The target was a fibronectin type III domain-containing protein from Actinomadura, and the sequence used may represent a single domain of it.

Target sequence: MAVTTDTGKPESIAKPNVEKPDGTSGTVEVTWTQTWDRDNRNLTYEVILDAETVVHSVEAGSRFWDLRTMTYTDTGLAPGTVHTYSIRAVDPFGNGNWSAQSDPVSG

The binding site was made mostly of loops, with the adjoining strands along one edge. It included the target's aromatic residues W36, F64 and W65, the charged residues R38, D66 and R68, and the strand threonines T31, T33 and T69. The binder was a nanobody (VHH) of 124 residues, numbered here sequentially along the chain and not by an antibody scheme.

Starting nanobody: QVQLVESGGSLVQPGGSLRLSCAASGRTSEIDVVGWFRQAPGKEREFVAAILWIDDYTNYADSAKGRFTLSRDNTKNTVYLQMNSLKPDDTAVYYCAARLKPRLPGVPQILSYWGQGTQVTVSS

The two are predicted to dock like this:
Amino acid sequence: MAVTTDTGKPESIAKPNVEKPDGTSGTVEVTWTQTWDRDNRNLTYEVILDAETVVHSVEAGSRFWDLRTMTYTDTGLAPGTVHTYSIRAVDPFGNGNWSAQSDPVSG
Amino acid sequence: QVQLVESGGSLVQPGGSLRLSCAASGRTSEIDVVGWFRQAPGKEREFVAAILWIDDYTNYADSAKGRFTLSRDNTKNTVYLQMNSLKPDDTAVYYCAARLKPRLPGVPQILSYWGQGTQVTVSS
Repeated sequence: MAVTTDTGKPESIAKPNVEKPDGTSGTVEVTWTQTWDRDNRNLTYEVILDAETVVHSVEAGSRFWDLRTMTYTDTGLAPGTVHTYSIRAVDPFGNGNWSAQSDPVSG
Repeated sequence: QVQLVESGGSLVQPGGSLRLSCAASGRTSEIDVVGWFRQAPGKEREFVAAILWIDDYTNYADSAKGRFTLSRDNTKNTVYLQMNSLKPDDTAVYYCAARLKPRLPGVPQILSYWGQGTQVTVSS
């Protein structure tokens, strides 16, 4: 496998944590840790439902020594349905890195 | 657990040079980032420079660029901050800090281990 030293994409990003807020049907709280990018301080985080649908997008800055958590609450899920979430971190030029899928969670 | 000990702080004239050392001990194989920060009296602690352990990628605060150089020695357990063209505004206690490789997803990845600091004074 060839190793490239300059891909221009954000560094790897861990799968998000998912949980249901107390007492709510159809709602999932999605939490992830920022990643960073050698060329760009600000990244856009896309929250992706079922590996397919971007349900949220937010921009935030980071530095490689100071990676914070971010949270999004998804709503409107049909009760009893099972879902996963992933995060894609995207630089201002469209280069991205994808997390793995979360553990399954019910709507 | 990691212990960090800074050394090399001294009194120096404006325009002078100084080399700070940060010696790490303990579970040093788990370190993934080392940074230097400084705090002047009455001011908040501020970032100076940091190095990513895996490939020696470095980043500098604007106030340090072109004057300060971060490096590691061959043992990889000591980080140096070479400070040239020192100014009175560089007067501060300088702290070394380290982050360990993350063990759990979803937690903040911040500098968790700090040295006790070394005083740098730039005065005529």

All structures were modeled, so every effect on binding described here is a prediction, not a measurement. Each round made one change to the baseline, the best design up to that point.

## Round 1: Q109->E

The change Q109->E in the nanobody's CDR3 sent computed binding sharply down. Glutamine had lain against target T33 and L67, and its backbone had formed a hydrogen bond with the backbone of L67. With glutamate, the complex could not be modeled reliably. The two side chains are nearly the same shape, so the likely problem was the cost of partly burying a charge against uncharged neighbors. The starting design remained the baseline.

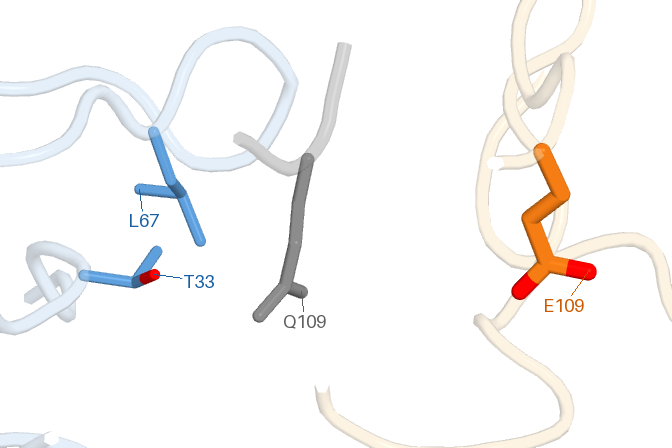
Q109->E overlaid on the baseline pose near target T33 and L67, with the old side chain in gray, the new one in orange and target residues in blue. These views use one predicted model apiece and draw its polar contacts as dashes; the text goes by what most predictions agree on, which may be fewer bonds.

## Round 2: P108->D

With P108->D, also in CDR3, computed binding went up. Proline had simply rested on target T69. Aspartate hydrogen-bonded to both the side chain and the backbone of T69, and it lay against target R68, forming a salt bridge. Nanobody I110 also came into contact with R68. A small polar residue appeared to make better use of this polar patch than proline could, and the variant became the baseline.

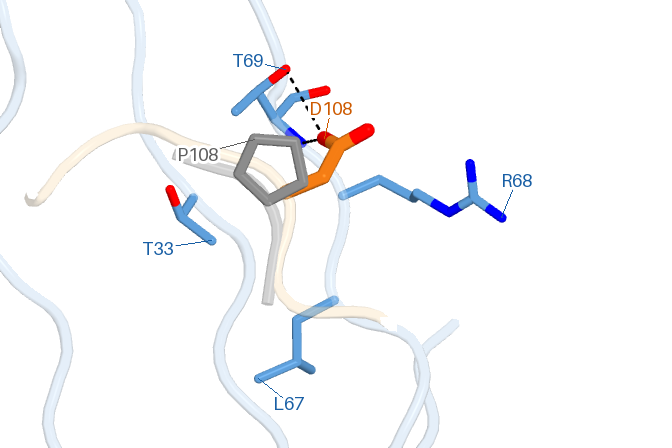
P108->D beside target T33, L67, R68 and T69.

## Round 3: Y57->H

Computed binding went far down when Y57->H was made in CDR2. Tyrosine had nestled against target W36, R38 and F64 and hydrogen-bonded to the backbone of R38. The histidine variant had no dependable placement on the target. Although histidine is aromatic, it is smaller and more polar, and it probably could not cover the same surface. Y57 was kept.

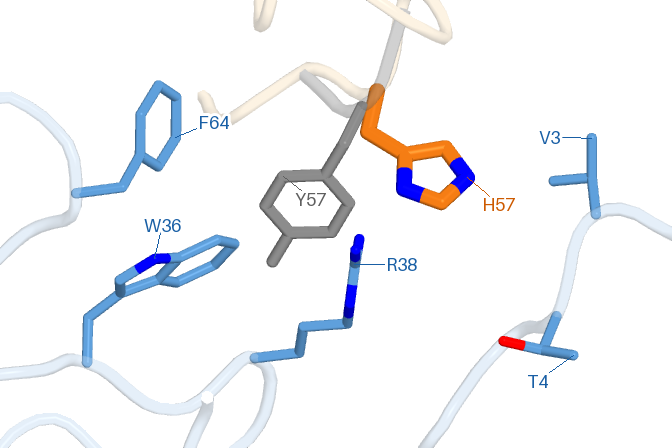
Y57->H overlaid on the baseline pose, with target W36, R38 and F64.

## Round 4: I54->R

The CDR2 change I54->R raised computed binding. Isoleucine had made no consistent contact with the target, whereas the longer arginine reached target E11 and formed a salt bridge. It also came close to the positive charge of target R38, and elsewhere the backbone hydrogen bond from nanobody G106 to target T33 was lost. The new charge pair seems to have outweighed both costs. R54 joined D108 in the baseline.

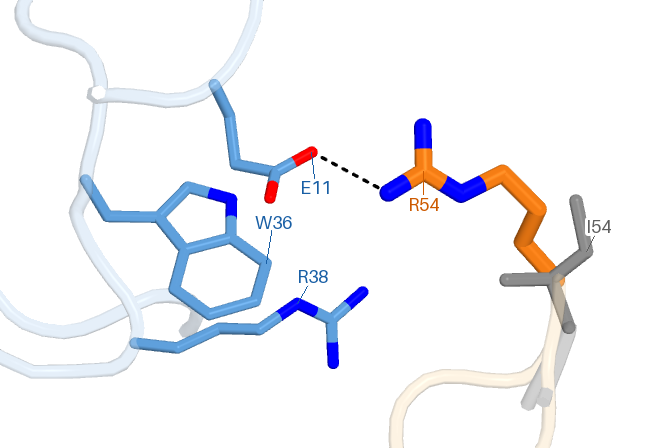
I54->R beside target E11, W36 and R38.

## Round 5: I110->D

After I110->D in CDR3, computed binding dropped steeply. Isoleucine had leaned on target D66 and R68. Aspartate gave up that packing and formed a salt bridge with R68, while nanobody N59 gained contact with target F64 and nanobody G106 recovered its hydrogen bond to target T33. These gains evidently did not compensate. The likely costs were the lost nonpolar contact and a negative charge placed near target D66 and the nanobody's own D108. The change was discarded.

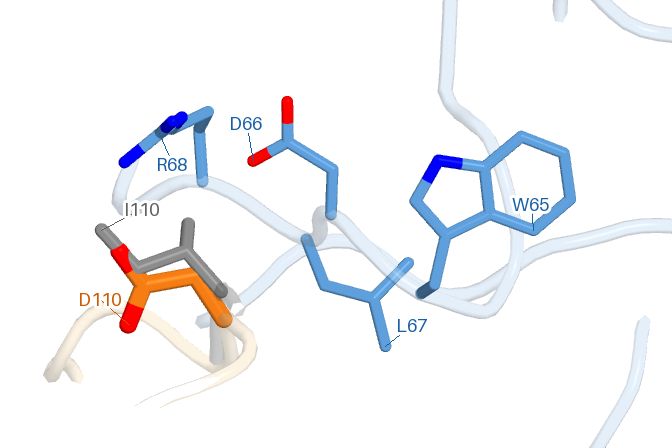
I110->D beside target W65, D66, L67 and R68.

## Round 6: G106->I

Making G106->I in CDR3 moved computed binding up. Glycine, which has no side chain, had only grazed target N17, T31, T33 and T69. Isoleucine settled against target T31 and W32. Its branched nonpolar side chain presumably covered strand surface that had been left unused. The baseline now carried R54, I106 and D108.

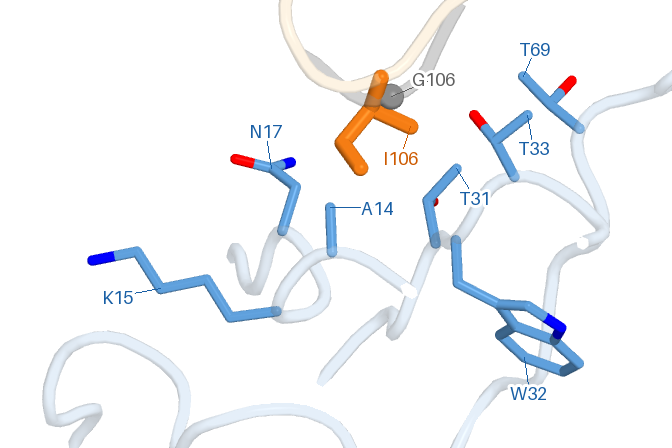
G106->I among target residues including N17, T31, W32, T33 and T69.

## Round 7: L111->V

The CDR3 change L111->V brought a large fall in computed binding. Leucine had rested on target W65, a tryptophan also contacted by nanobody V33, F47 and A50. With valine, the position of the nanobody on the target became uncertain. Valine is nonpolar too, but it is shorter and branches closer to the backbone, so it may have failed to reach the ring. The baseline kept L111.

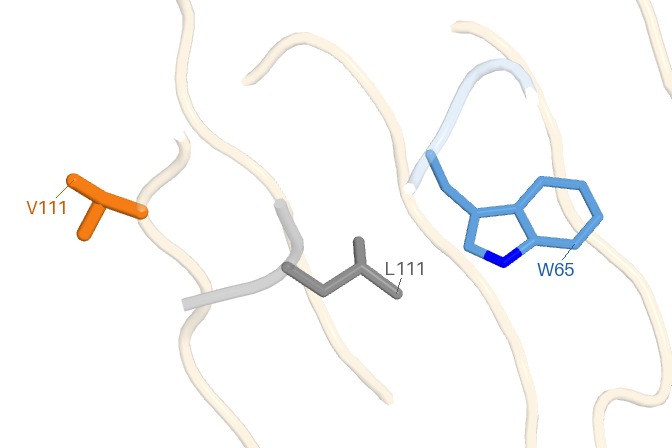
L111->V overlaid on the baseline pose next to target W65.

## Round 8: D108->A

Computed binding went down with D108->A in CDR3. In this baseline, aspartate lay against target R68 and hydrogen-bonded to the side chain and backbone of T69, though the earlier salt bridge was no longer evident. Alanine only brushed target L67, R68 and T69. Framework residue F47 of the nanobody gained contact with target R63, but that apparently did not make up for the lost packing and hydrogen bonds. D108 stayed.

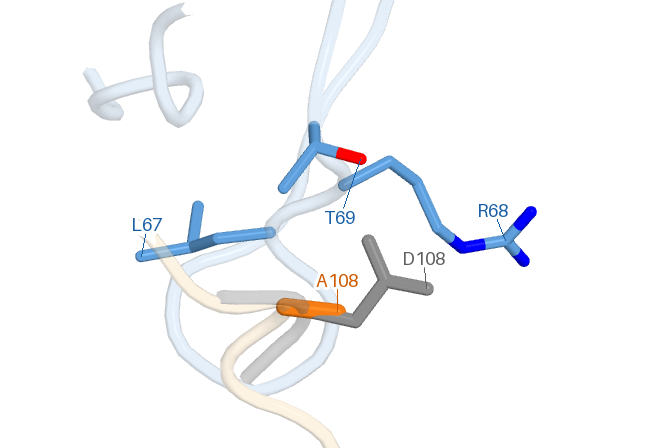
D108->A beside target L67, R68 and T69.

## Round 9: D108->S

The change D108->S lowered computed binding. Serine preserved the hydrogen bond to the backbone of target T69, but it lost the bond to the T69 side chain and the packing against R68. This suggested that the backbone bond alone was not enough and that serine was too short to do the rest. The baseline was unchanged.

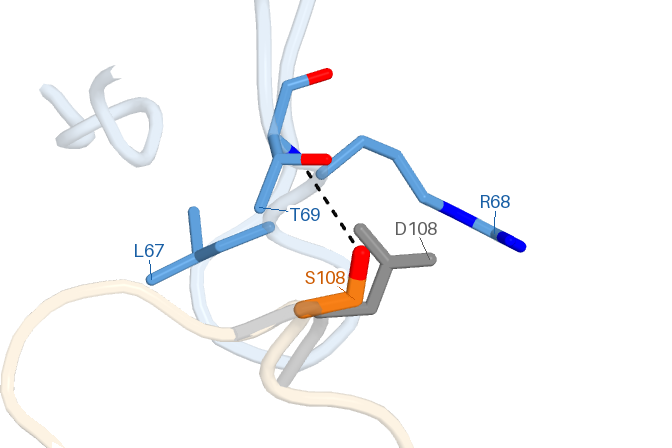
D108->S beside target L67, R68 and T69.

## Round 10: Y57->S

With Y57->S in CDR2, computed binding fell a long way. The tyrosine ring in the baseline still spanned target W36, R38 and F64, and the serine variant gave no trustworthy complex. Serine retains a hydroxyl group but has no ring, which pointed to the broad aromatic surface as the feature that mattered. Tyrosine was retained.

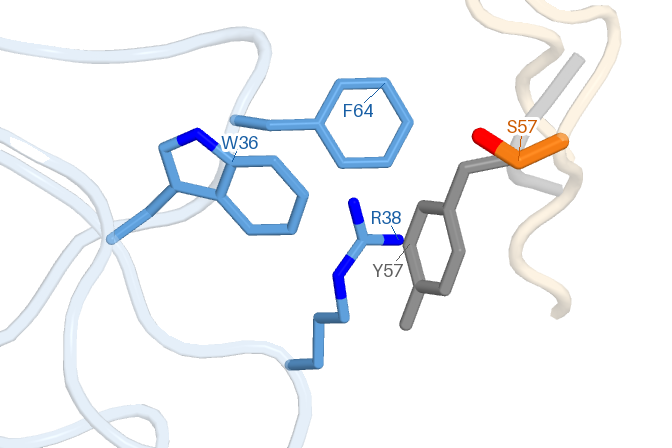
Y57->S overlaid on the baseline pose, with target W36, R38 and F64.

## Round 11: Y57->D

Y57->D drove computed binding strongly down. No reliable binding arrangement emerged, so new contacts could not be assigned. Aspartate might in principle pair with target R38, but nanobody D55 already did so. A short, charged side chain was probably a poor replacement for a ring lying against target W36 and F64. The variant was set aside.

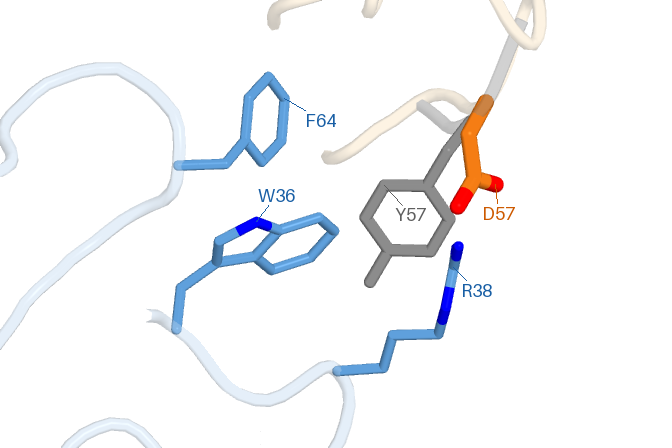
Y57->D overlaid on the baseline pose, with target W36, R38 and F64.

## Round 12: R99->S

The CDR3 change R99->S took computed binding far below the baseline. Arginine had donated a hydrogen bond to the backbone of target F64, in the loop at the center of the site. With serine, the modeled complex was no longer credible. Serine was likely too short to reach that backbone, although arginine may also have helped to hold CDR3 in shape. R99 remained.

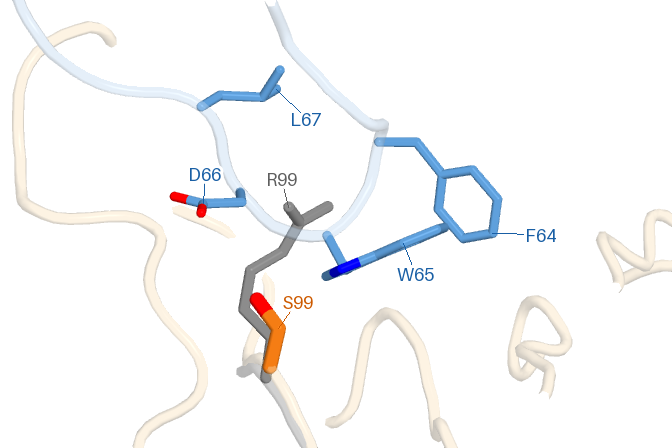
R99->S overlaid on the baseline pose near target F64, W65, D66 and L67.

## Round 13: D108->N

Computed binding held about level after D108->N. Asparagine kept the packing against target R68 and the hydrogen bond to the backbone of T69, while losing the negative charge and the bond to the T69 side chain. Read alongside alanine and serine, this implied that a polar group of the right size mattered more here than charge. With no clear gain, the baseline kept aspartate.

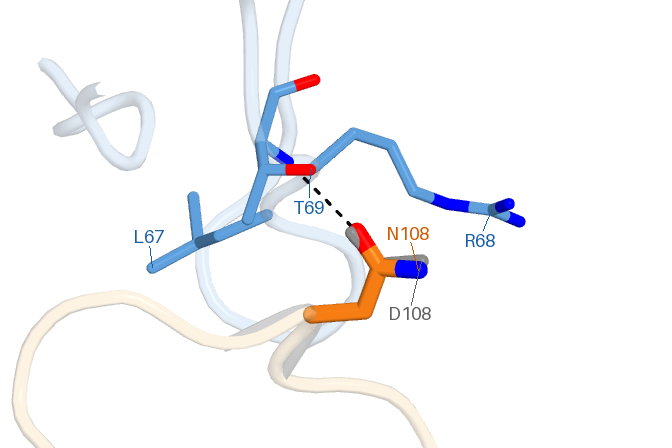
D108->N beside target L67, R68 and T69.

## Round 14: Y57->R

When Y57->R was tried in CDR2, computed binding went down heavily. The variant could not be placed on the target with any certainty. Arginine is large and can stack on aromatic rings such as target W36 and F64, but it would bring a positive charge next to target R38. As with histidine, serine and aspartate, the simplest inference was that it could not reproduce the fit of the tyrosine ring. Y57 stayed in place.

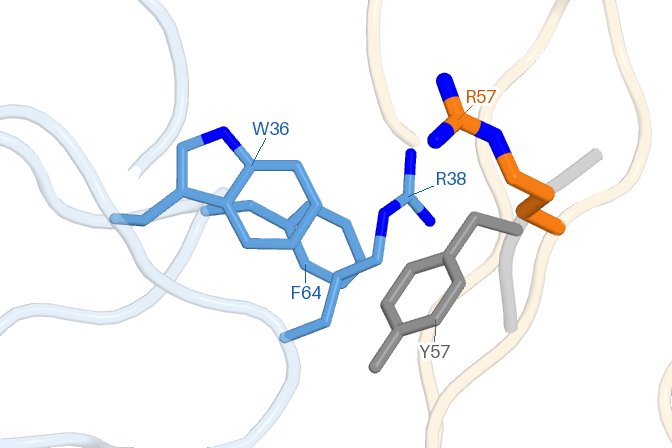
Y57->R overlaid on the baseline pose, with target W36, R38 and F64.

## Round 15: L52->G

A steep decline in computed binding followed L52->G in CDR2. Leucine had sat against target W36 and F64, the same aromatic pair contacted by nanobody Y57. The glycine variant yielded no convincing docked structure. Removing the side chain probably opened a gap in this nonpolar cluster and may also have loosened CDR2. The change was not kept.

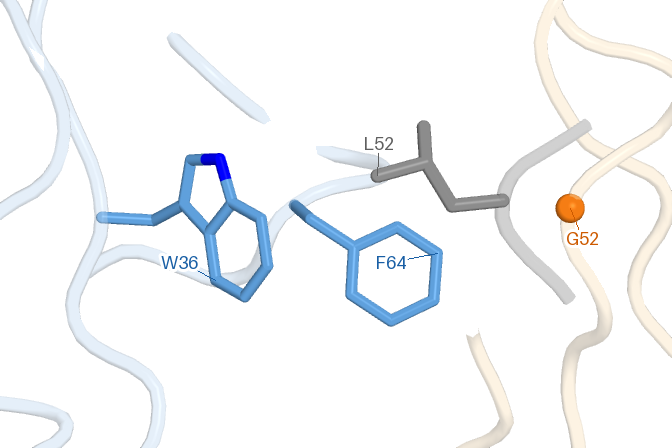
L52->G overlaid on the baseline pose, with target W36 and F64.

## Round 16: L111->E

L111->E in CDR3 pushed computed binding far down. Where leucine had covered part of target W65, glutamate left the binding arrangement in doubt. It is longer than valine, but it would press a negative charge against the tryptophan in largely nonpolar surroundings, which is likely to be costly. Leucine was retained.

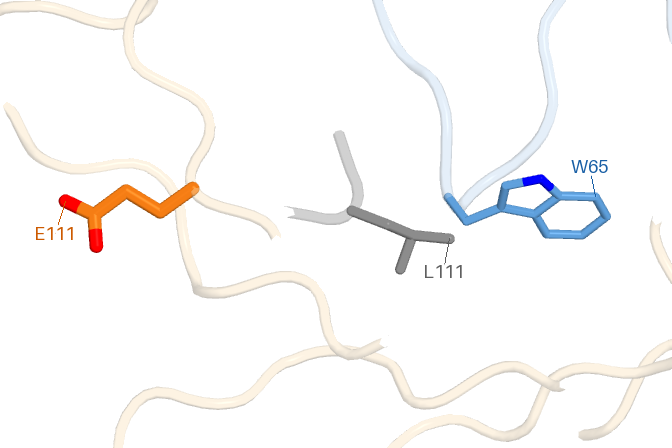
L111->E overlaid on the baseline pose next to target W65.

## Round 17: I110->L

The CDR3 change I110->L left computed binding essentially unchanged. Leucine lay against target D66 and R68 just as isoleucine had. In view of the aspartate result, the position seemed to need nonpolar bulk while tolerating a different branching pattern. The baseline continued with I110.

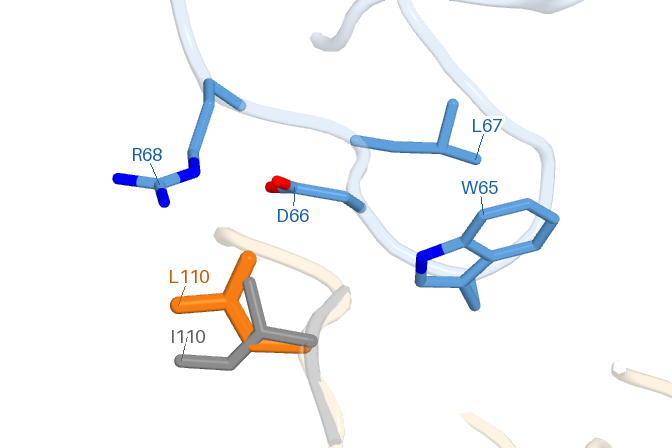
I110->L beside target W65, D66, L67 and R68.

## Round 18: L111->K

Computed binding went sharply down with L111->K in CDR3. Leucine's contact with target W65 had no identifiable replacement, because the lysine variant could not be docked dependably. Lysine can interact favorably with a tryptophan ring, but its flexible, charged side chain apparently did not suit this spot. Together with valine and glutamate, it suggested a need for both the shape and the nonpolar character of leucine. The baseline stood.

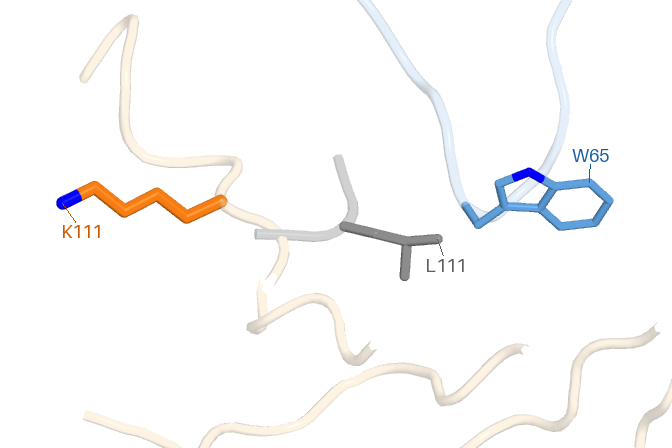
L111->K overlaid on the baseline pose next to target W65.

## The resulting design

The best design was the one from round 6, carrying I54->R, G106->I and P108->D. Its computed binding was far above that of the starting nanobody, and its interface was predicted with confidence.

Final nanobody: QVQLVESGGSLVQPGGSLRLSCAASGRTSEIDVVGWFRQAPGKEREFVAAILWRDDYTNYADSAKGRFTLSRDNTKNTVYLQMNSLKPDDTAVYYCAARLKPRLPIVDQILSYWGQGTQVTVSS

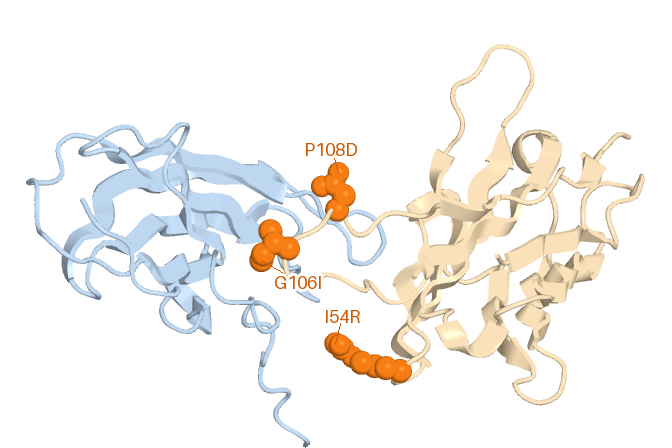
The whole final complex, with the target in pale blue, the nanobody in pale orange and the side chains that differ from the start as orange spheres.

## What the target wants from a binder

The predictions favored a close-fitting, largely nonpolar cover over target W36, F64 and W65. In the nanobody, this meant a tyrosine ring at 57 and leucines at 52 and 111. V33, F47, A50 and N59 also touched this patch but were not varied. Next to it, the predictions favored the long R99, which reached the backbone of target F64, and the neutral Q109 against target T33 and L67.

The predicted gains came around the edge of that core. Arginine at nanobody position 54 paired with target E11, isoleucine at 106 covered target T31 and W32, and aspartate at 108 fitted against target R68 and T69, where asparagine served about equally well. Position 110 favored isoleucine or leucine against target D66 and R68.

The predictions argued against shrinking the side chains at nanobody positions 52, 57, 99, 108 and 111, and against placing charges at 57 or 111 or a negative charge at 109 or 110. A new salt bridge accompanied higher computed binding where a side chain had been making no steady contact, as at 54, but lower computed binding where it replaced nonpolar packing, as at 110.